A long helix offers a binder no deep pocket, so how can its exposed hydrophobic side chains be covered while the charged ones beside them are kept paired or solvated? That is the problem at this site on a DUF480 domain-containing protein. Every structure and binding outcome here comes from prediction, and none from experiment.

The target sequence is: MNILTPIQIRVLGCLIEKKETTPEQYPLTLNALRVACNQKTARQPVTNYTEGEVGRTVRELESLGYVREAWGARTARYEHLAGKVLDLQNKGLALLCPMMLRGPQTPGELKINAGRLFQFEDLDDVHYVLQRLAEHAPPLVMALPRLPGQKEVRYVQLLGGAPDLAELEAQAARSAASSSGSSELAARVETLEAAIEALQEEIAELRARLGPAAG

The starting minibinder, of 91 residues, is: SYELLRDMERKLAQLEEYLAEARYLLRRSQNGPDADPDVERRKRALIRIVQRDIRALRQLMRRNFKRAQGGSEGDDPEGDAAFEAYEARLR

The predicted pose of the binder on its target:
């Protein structure tokens, strides 16, 4: 299995994600893929890849068999073949995707974040699928050494090869809260409401800058 | 301008991401043991708001696109067709 670069992992992860979360816009054009890669949410690190960089990466992923151009579109659109290439079902892809886009996570975090792609019944189901991914030939995930104060072991994807433990510790320091329970979903709703209100204000500013319509 | 249109594109993508999240959260509450009608009502309202905002933003993008092309904002079938082609490529 070829070792993927960070941008290859980001591009492939975005295709896996958008197929499940916004299927009406999938397969993706090159521009839609670039925007997905550079999202300010659900991405670690936040990036600013150019359309040229994403385009080159798509061609590389095509040559590796992970991506293909979709049939019949007026504009070129791209879809992933990760399930076929990695011999994974939906559950496996649903867990792998958040680790590709955000980095290491506990099983609890994975259950929440993968829920946009596949809703796991409980943590035992997540652990079972993680074990299968770790026992894959070649292994697709691994458990990281537990840091002081951590209640759960974190997992990392191995599509990019051996993990950089120093960088992962730095990412962990930037990722503040690791909490579980029903209050997490309520907090996500409140955060979403606040984010939408802020965006509405930005749109109102854009409307004012554009001025009144002619008709 | 081109820069204004790119800013609108980013905001549209954010709204679509928020819509996907709101729909996911609604599905969780409808099928969960801790279903709460008030929370479900909030989520449904949120979905309607985001859908409205998406439509409003797309109208602003159409106006900006037509102005950049030198066309009319009003009754302009050729400008509308060009925007639809641009939007299809965007998505």
């Amino acid at each position: 299995m070829n070792i993927l670069t960070p941008i290859q992992i980001r591009v492939l992860g975005c295709l896996i994600e958008k197929k499940e979360t916004t299927p009406e816009q999938y397969p993706l054009t090159l521009n839609a893929l670039r925007v997905a890669c550079n999202q300010k949410t659900a991405r670690q690190p936040v990036t600013n890849y150019t359309e040229g960089e994403v385009g080159r990466t798509v061609r590389e992923l095509e040559s590796l068999g992970y991506v293909r151009e979709a049939w019949g579109a007026r504009t070129a659109r791209y879809e992933h073949l990760a399930g076929k290439v990695l011999d994974l079902q939906n559950k496996g892809l649903a867990l792998l995707c958040p680790m590709m886009l955000r980095g290491p996570q506990t099983p609890g975090e994975l259950k929440i974040n993968a829920g946009r792609l596949f809703q796991f019944e409980d943590l035992d189901d997540v652990h079972y699928v993680l074990q299968r991914l770790a026992e894959h030939a070649p292994p697709l995930v691994m458990a990281l050494p537990r840091l002081p104060g951590q209640k759960e072991v974190r997992y990392v994807q191995l599509l990019g090869g051996a993990p950089d433990l120093a960088e992962l510790e730095a990412q962990a320091a930037r990722s503040a809260a690791s909490s579980s329970g029903s209050s997490e979903l309520a907090a996500r709703v409140e955060t979403l409401e606040a984010a939408i209100e802020a965006l509405q204000e930005e749109i109102a500013e854009l409307r004012a800058r554009l001025g009144p319509a002619a008709g | 301008s081109y820069e204004l249109l790119r800013d609108m594109e980013r905001k549209l993508a954010q709204l679509e991401e928020y819509l996907a999240e709101a729909r996911y959260l609604l599905r969780r509450s409808q099928n969960g043991p801790d279903a709460d009608p008030d929370v479900e009502r909030r989520k449904r309202a949120l979905i309607r708001i985001v859908q409205r905002d998406i439509r409003a933003l797309r109208q602003l993008m159409r106006r900006n696109f037509k102005r950049a092309q030198g066309g009319s904002e009003g009754d302009d079938p050729e400008g509308d067709a060009a925007f639809e082609a641009y939007e299809a490529r965007l998505r």

Each step mutates the template, meaning the best design so far, and is compared with it. Residues belong to the binder unless identified as the target's.

Which tag fits the prediction for p.Asn64Ala with p.Ser72Asp: better, worse or tie? Better. In helix 2, Asn64 rests against target Leu210, which the alanine only grazes. Loop position 72 has no lasting target contact in either form. Elsewhere, Leu4 gains target Arg209 and Leu15 gains target Ile203. Removing a polar amide from beside a leucine may help, but neither mutation is tested alone. Both enter the template.

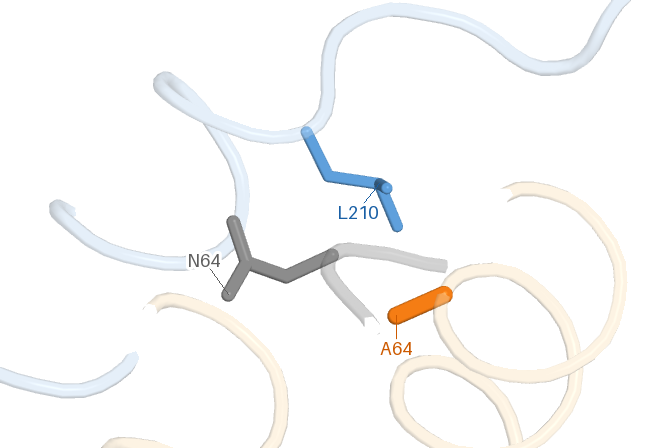
The p.Asn64Ala site beside target Leu210, with the old side chain gray, the new one orange and the target blue. Each close-up shows one of several predicted models, with close polar atoms joined by dashes; the text goes by what most predictions agree on, which may be fewer bonds.

What affinity change is expected from p.Leu15Glu with p.Asp34His? A decrease. Glu15 in helix 1 still meets target Leu199 and Ile203, but sets a carboxylate against hydrocarbon, which probably costs it hydration for little return. Loop residue 34 loses its faint touch on target Ser182, and Leu4 and Asp7 leave target Leu206. The template stands.

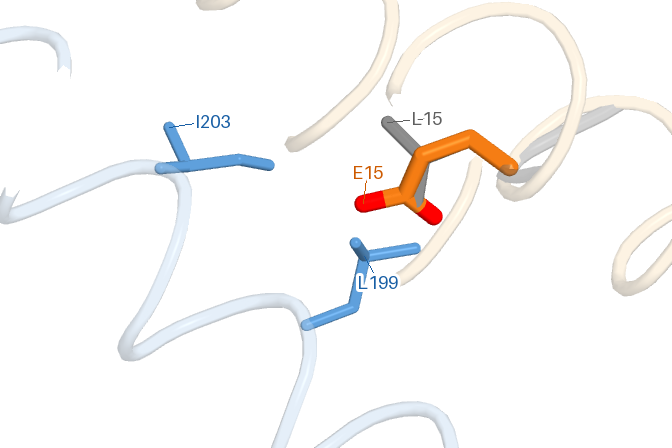
The p.Leu15Glu site with target Leu199 and Ile203.

How do p.Arg42Asn and p.Asp53Leu affect the computed favourability of binding? It is essentially unaffected. In helix 2, Asn42 gives up arginine's salt bridge to target Glu193. Leu53 loses aspartate's hydrogen bond to target Gln200, but stays against that residue and also reaches target Ile203. New hydrophobic contact may offset the polar losses, or all these changes may matter little. Neither mutation is kept.

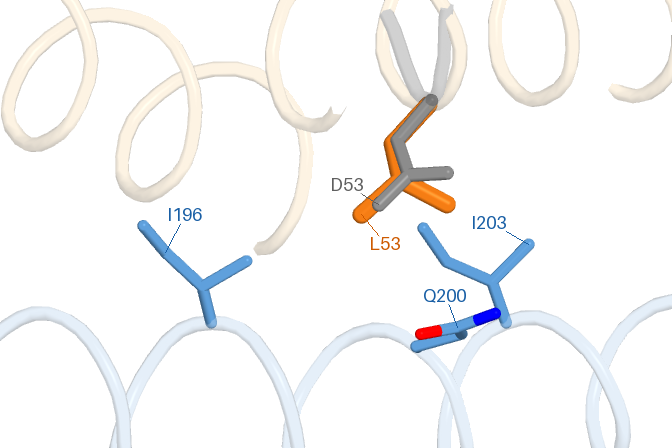
The p.Asp53Leu site with target Ile196, Gln200 and Ile203.

Is the version with p.Ile49Leu and p.Arg91Met predicted to bind better than the template? No, they are on par. Ile49 in helix 2 skims target Gln200, and leucine adds only an equally light touch on target Ile196. Residue 91, at the chain's end, has no steady partner either way. A conservative swap at the margin seems to offer little, and the template is unchanged.

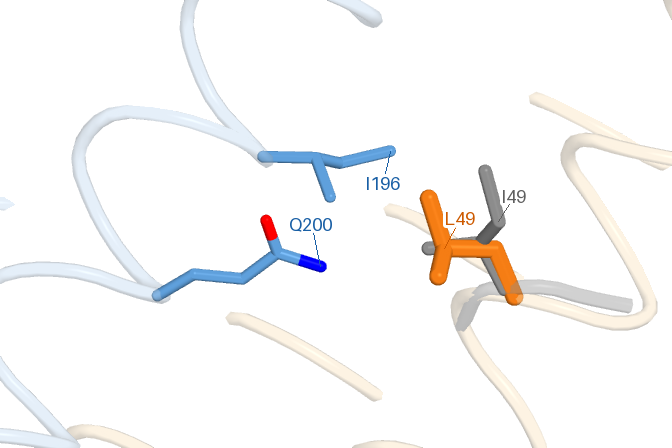
The p.Ile49Leu site with target Ile196 and Gln200.

What, in brief, is the modelled consequence of p.Glu21Arg with p.Arg42His? Reduced binding. Residue 21 in helix 1 stays against target Leu192 but loses its salt bridge to target Arg188, whose charge it now shares. His42 holds target Glu193 by a hydrogen bond in place of a salt bridge. The binder shifts, and Leu57 parts from target Ile203. Losing both charge pairs is a plausible cause, and both mutations are dropped.

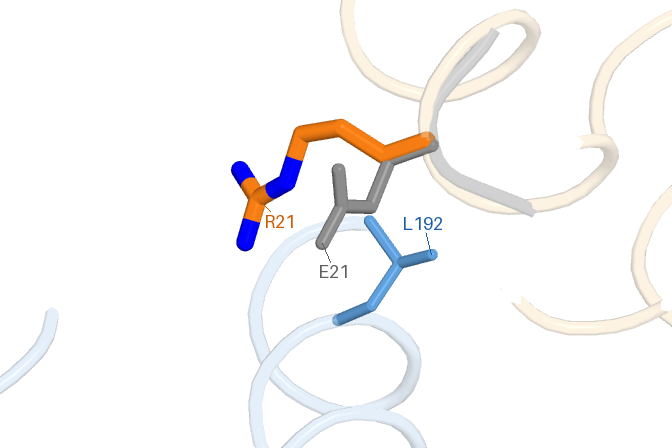
The p.Glu21Arg site with target Leu192.

Does p.Arg6Leu with p.Arg10Leu come out better, worse or tied in the prediction? Tied. Neither helix 1 arginine has a regular target partner, and nor does Leu6. Leu10 meets target Ala32 and Val35, away from the long helix, and Gln14 also reaches that valine. The contacts do not explain why this extra packing brings no gain. The template stays.

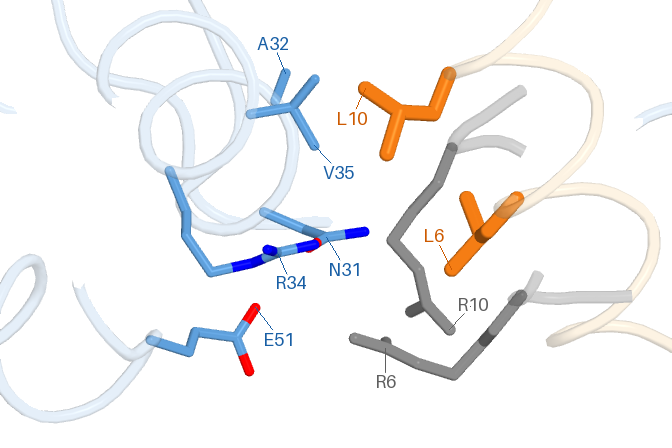
The p.Arg10Leu and p.Arg6Leu sites with target Asn31, Ala32, Arg34, Val35 and Glu51.

What is the expected affinity change for p.Asp7Leu with p.Ser29Asn? An increase. Asp7 lies against target Leu206 and pairs with target Arg209. Leucine gives up the salt bridge, keeps the packing and adds target Glu24. At the far end of helix 1, Asn29 reaches target Leu185, where serine has no stable contact. Arg28 also settles on that leucine, and Ala64 on target Leu210. Better cover for the target's leucines may explain the gain, though the credit belongs to the pair. Both join the template.

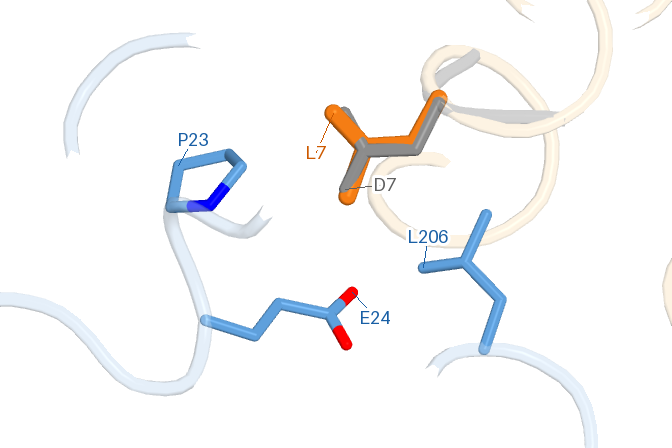
The p.Asp7Leu site with target Pro23, Glu24 and Leu206.

How does the predicted favourability of binding respond to p.Arg52Thr? It hardly moves. Neither side chain at this helix 2 position engages the target consistently, which probably explains the tolerance. Glu21 gains contact with target Ile112 to no evident benefit, and the mutation is set aside.

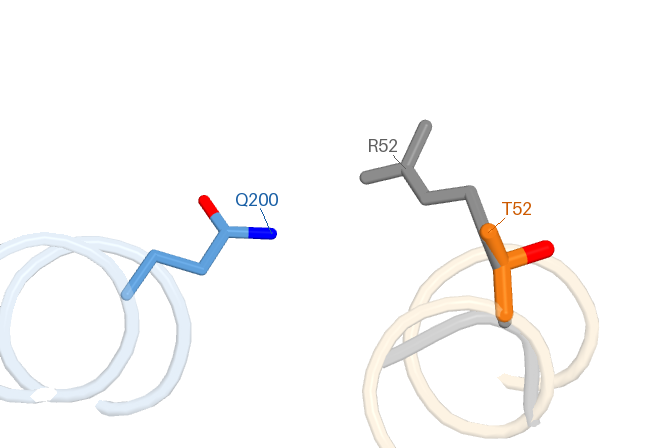
The p.Arg52Thr site with target Gln200.

Is the p.Ala13Arg version expected to be a better binder than the template? No, they are about level. Ala13 in helix 1 has no persistent partner, whereas arginine hydrogen-bonds to target Gln119, including through the backbone. Such bonds may merely replace those made with water. Alanine stays.

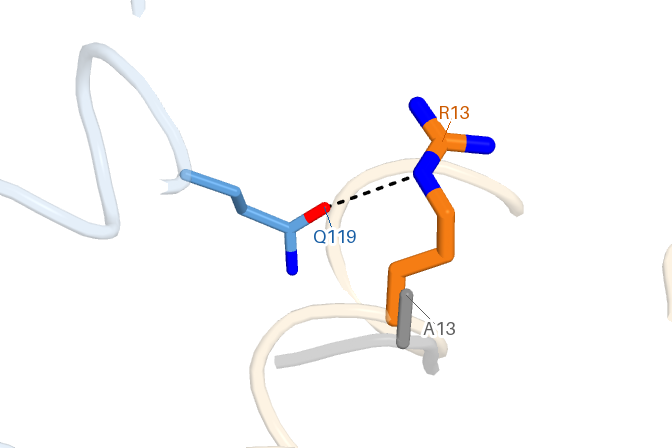
The p.Ala13Arg site with target Gln119.

How would you summarise the computed effect of p.Arg42His with p.Leu60Tyr? Greatly reduced binding. Leu60 in helix 2 sits against target Arg207 and Leu210, while tyrosine meets target Ile203 and Arg207. His42 again trades the salt bridge with target Glu193 for a hydrogen bond, and loses target Val189. The binder moves, separating Lys11 from target Leu206 and Ala64 from target Leu210. The bulky ring may fit poorly, although His42 could share the blame. Neither is kept.

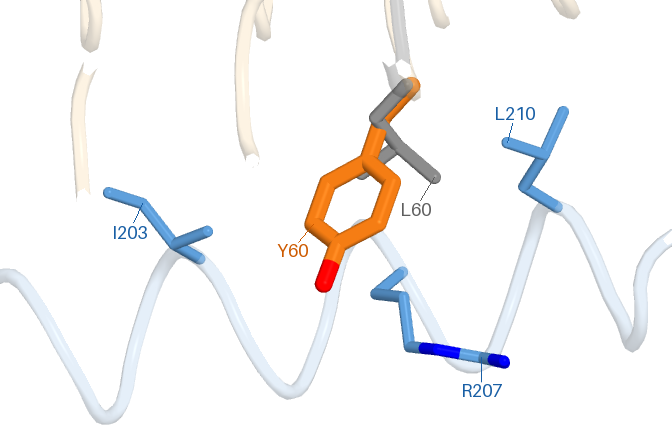
The p.Leu60Tyr site with target Ile203, Arg207 and Leu210.

Better, worse or tie: what is the prediction for p.Lys43Tyr? A tie. Lys43 in helix 2 leans on target Val189. Tyrosine covers target Leu185 and Val189 and hydrogen-bonds to their backbone, but the binder repositions and Leu25 loses that valine. Gains and losses may cancel, and the template holds.

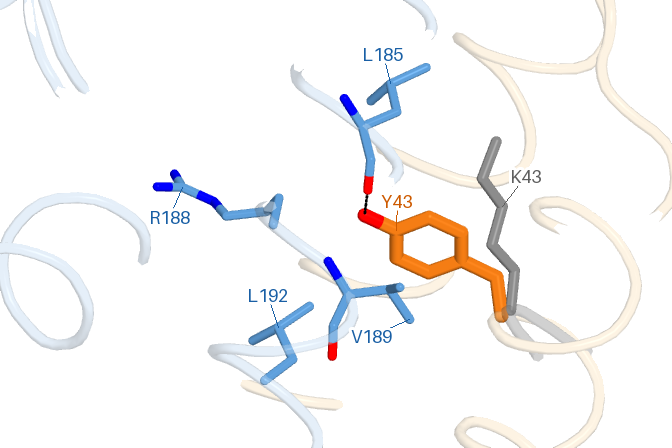
The p.Lys43Tyr site with target Leu185, Arg188, Val189 and Leu192.

What change in affinity is expected for p.Lys43Ala? An increase. Alanine gives up lysine's contact with target Val189 and makes no steady one of its own, while Val39 gains target Leu185 and Glu21 gains target Ile112. Each of those gains also appears in tied variants, so the contacts leave the result partly unexplained. Perhaps a small residue lets its neighbours settle more comfortably than lysine or tyrosine does. The mutation enters the template.

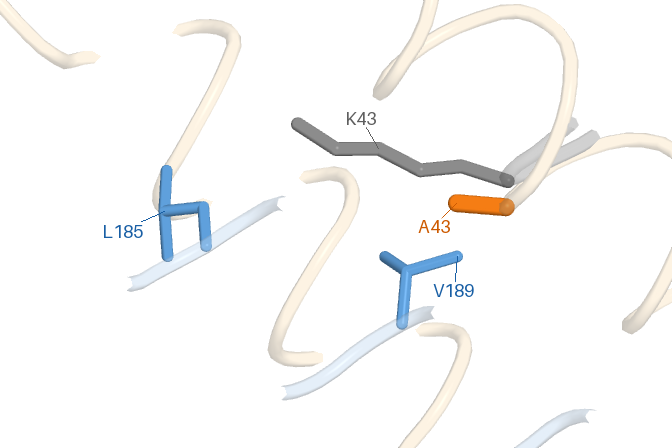
The p.Lys43Ala site with target Leu185 and Val189.

What happens to the modelled favourability of binding with p.Arg28Gly and p.Arg52Tyr? It stays about the same. Arg28 in helix 1 pairs with target Glu184 and lies on target Leu185, but sits near the like charge of target Arg188. Glycine only brushes the leucine, so attraction and repulsion may be lost in similar measure. Position 52 still has no steady contact. The template is retained.

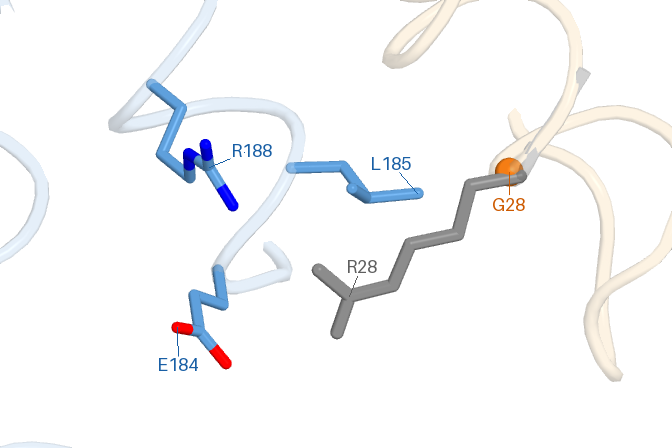
The p.Arg28Gly site with target Glu184, Leu185 and Arg188.

Does the prediction make p.Arg42Glu with p.Arg63Val a better binder than the template? No, a far poorer one. Glu42 loses the salt bridge to target Glu193, which it may now repel, and scarcely reaches target Val189. In the same helix, Val63 keeps target Leu210 but loses arginine's contact with target Ala213 and its hydrogen bonds to the backbone of target Gly211 and Pro212. A valine side chain cannot donate such bonds. Either mutation could dominate, and both are discarded.

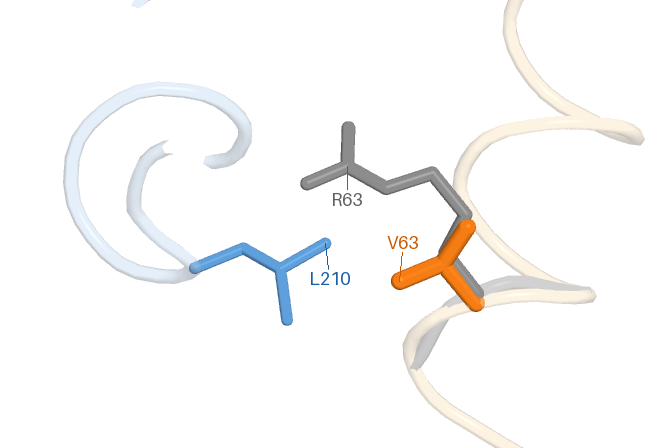
The p.Arg63Val site with target Leu210.

What, in short, is predicted for p.Arg28Leu with p.Arg67Tyr? Essentially unaltered binding. Leu28 keeps target Leu185 while shedding both the salt bridge and the like-charge encounter. Tyr67 in helix 2 loses arginine's packing on target Leu210 and its hydrogen bonds to the backbone of target Leu210 and Pro212. The binder shifts, and Leu7 leaves target Pro23 and Glu24. Why these losses cost so little is unclear from the contacts. Neither mutation is carried forward.

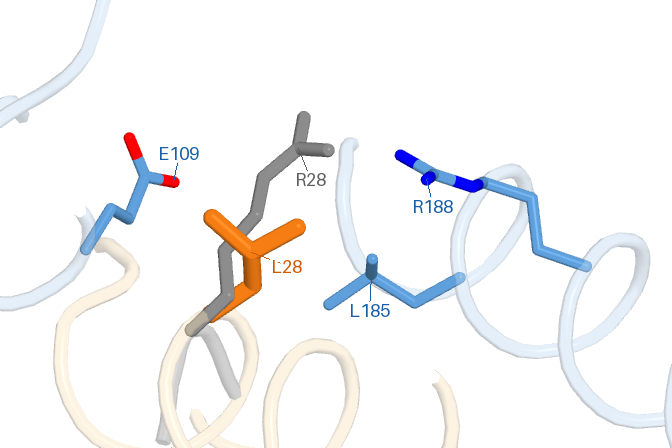
The p.Arg28Leu site with target Glu109, Leu185 and Arg188.

The best design overall carries p.Asp7Leu, p.Ser29Asn, p.Lys43Ala, p.Asn64Ala and p.Ser72Asp. It is predicted to bind far better than the start, and its interface is modelled with confidence.

Its sequence is: SYELLRLMERKLAQLEEYLAEARYLLRRNQNGPDADPDVERRARALIRIVQRDIRALRQLMRRAFKRAQGGDEGDDPEGDAAFEAYEARLR

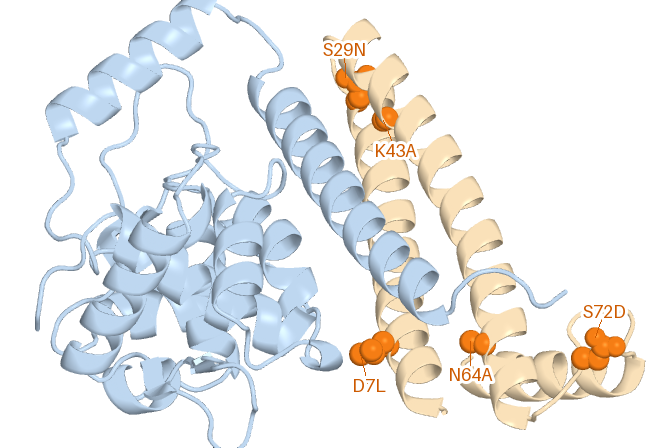
The final complex, with the target pale blue, the binder pale orange and side chains that differ from the start as orange spheres.

The predictions favour two helices that lay a hydrophobic face along the target's long helix. Leu4, Leu7 and Met8 surround target Leu206, and Leu15, Tyr18, Leu46, Val50 and Leu57 cover the stripe formed by target Leu192, Ile196, Leu199 and Ile203. Leu60 and Ala64 meet target Leu210 at one end, while Asn29 and Val39 meet target Leu185 at the other. At position 43, small alanine is preferred to lysine or tyrosine, the only gain traced to a single mutation.

Around that face, the favoured design matches charges: Lys11 with target Glu202, Glu21 with target Arg188, and Arg42 with target Glu193, although one variant loses this last pair and still ties. Arg63 supplies hydrogen bonds to the backbone just past the end of the target helix. Positions 13, 28 and 52 tolerate the changes tried, and added contacts alone do not ensure a predicted gain. With the caution that each comes from a paired mutation, the predictions argue against a carboxylate at 15, reversed charges at 21 or 42, histidine at 42, a bulky ring at 60 and a short nonpolar side chain at 63.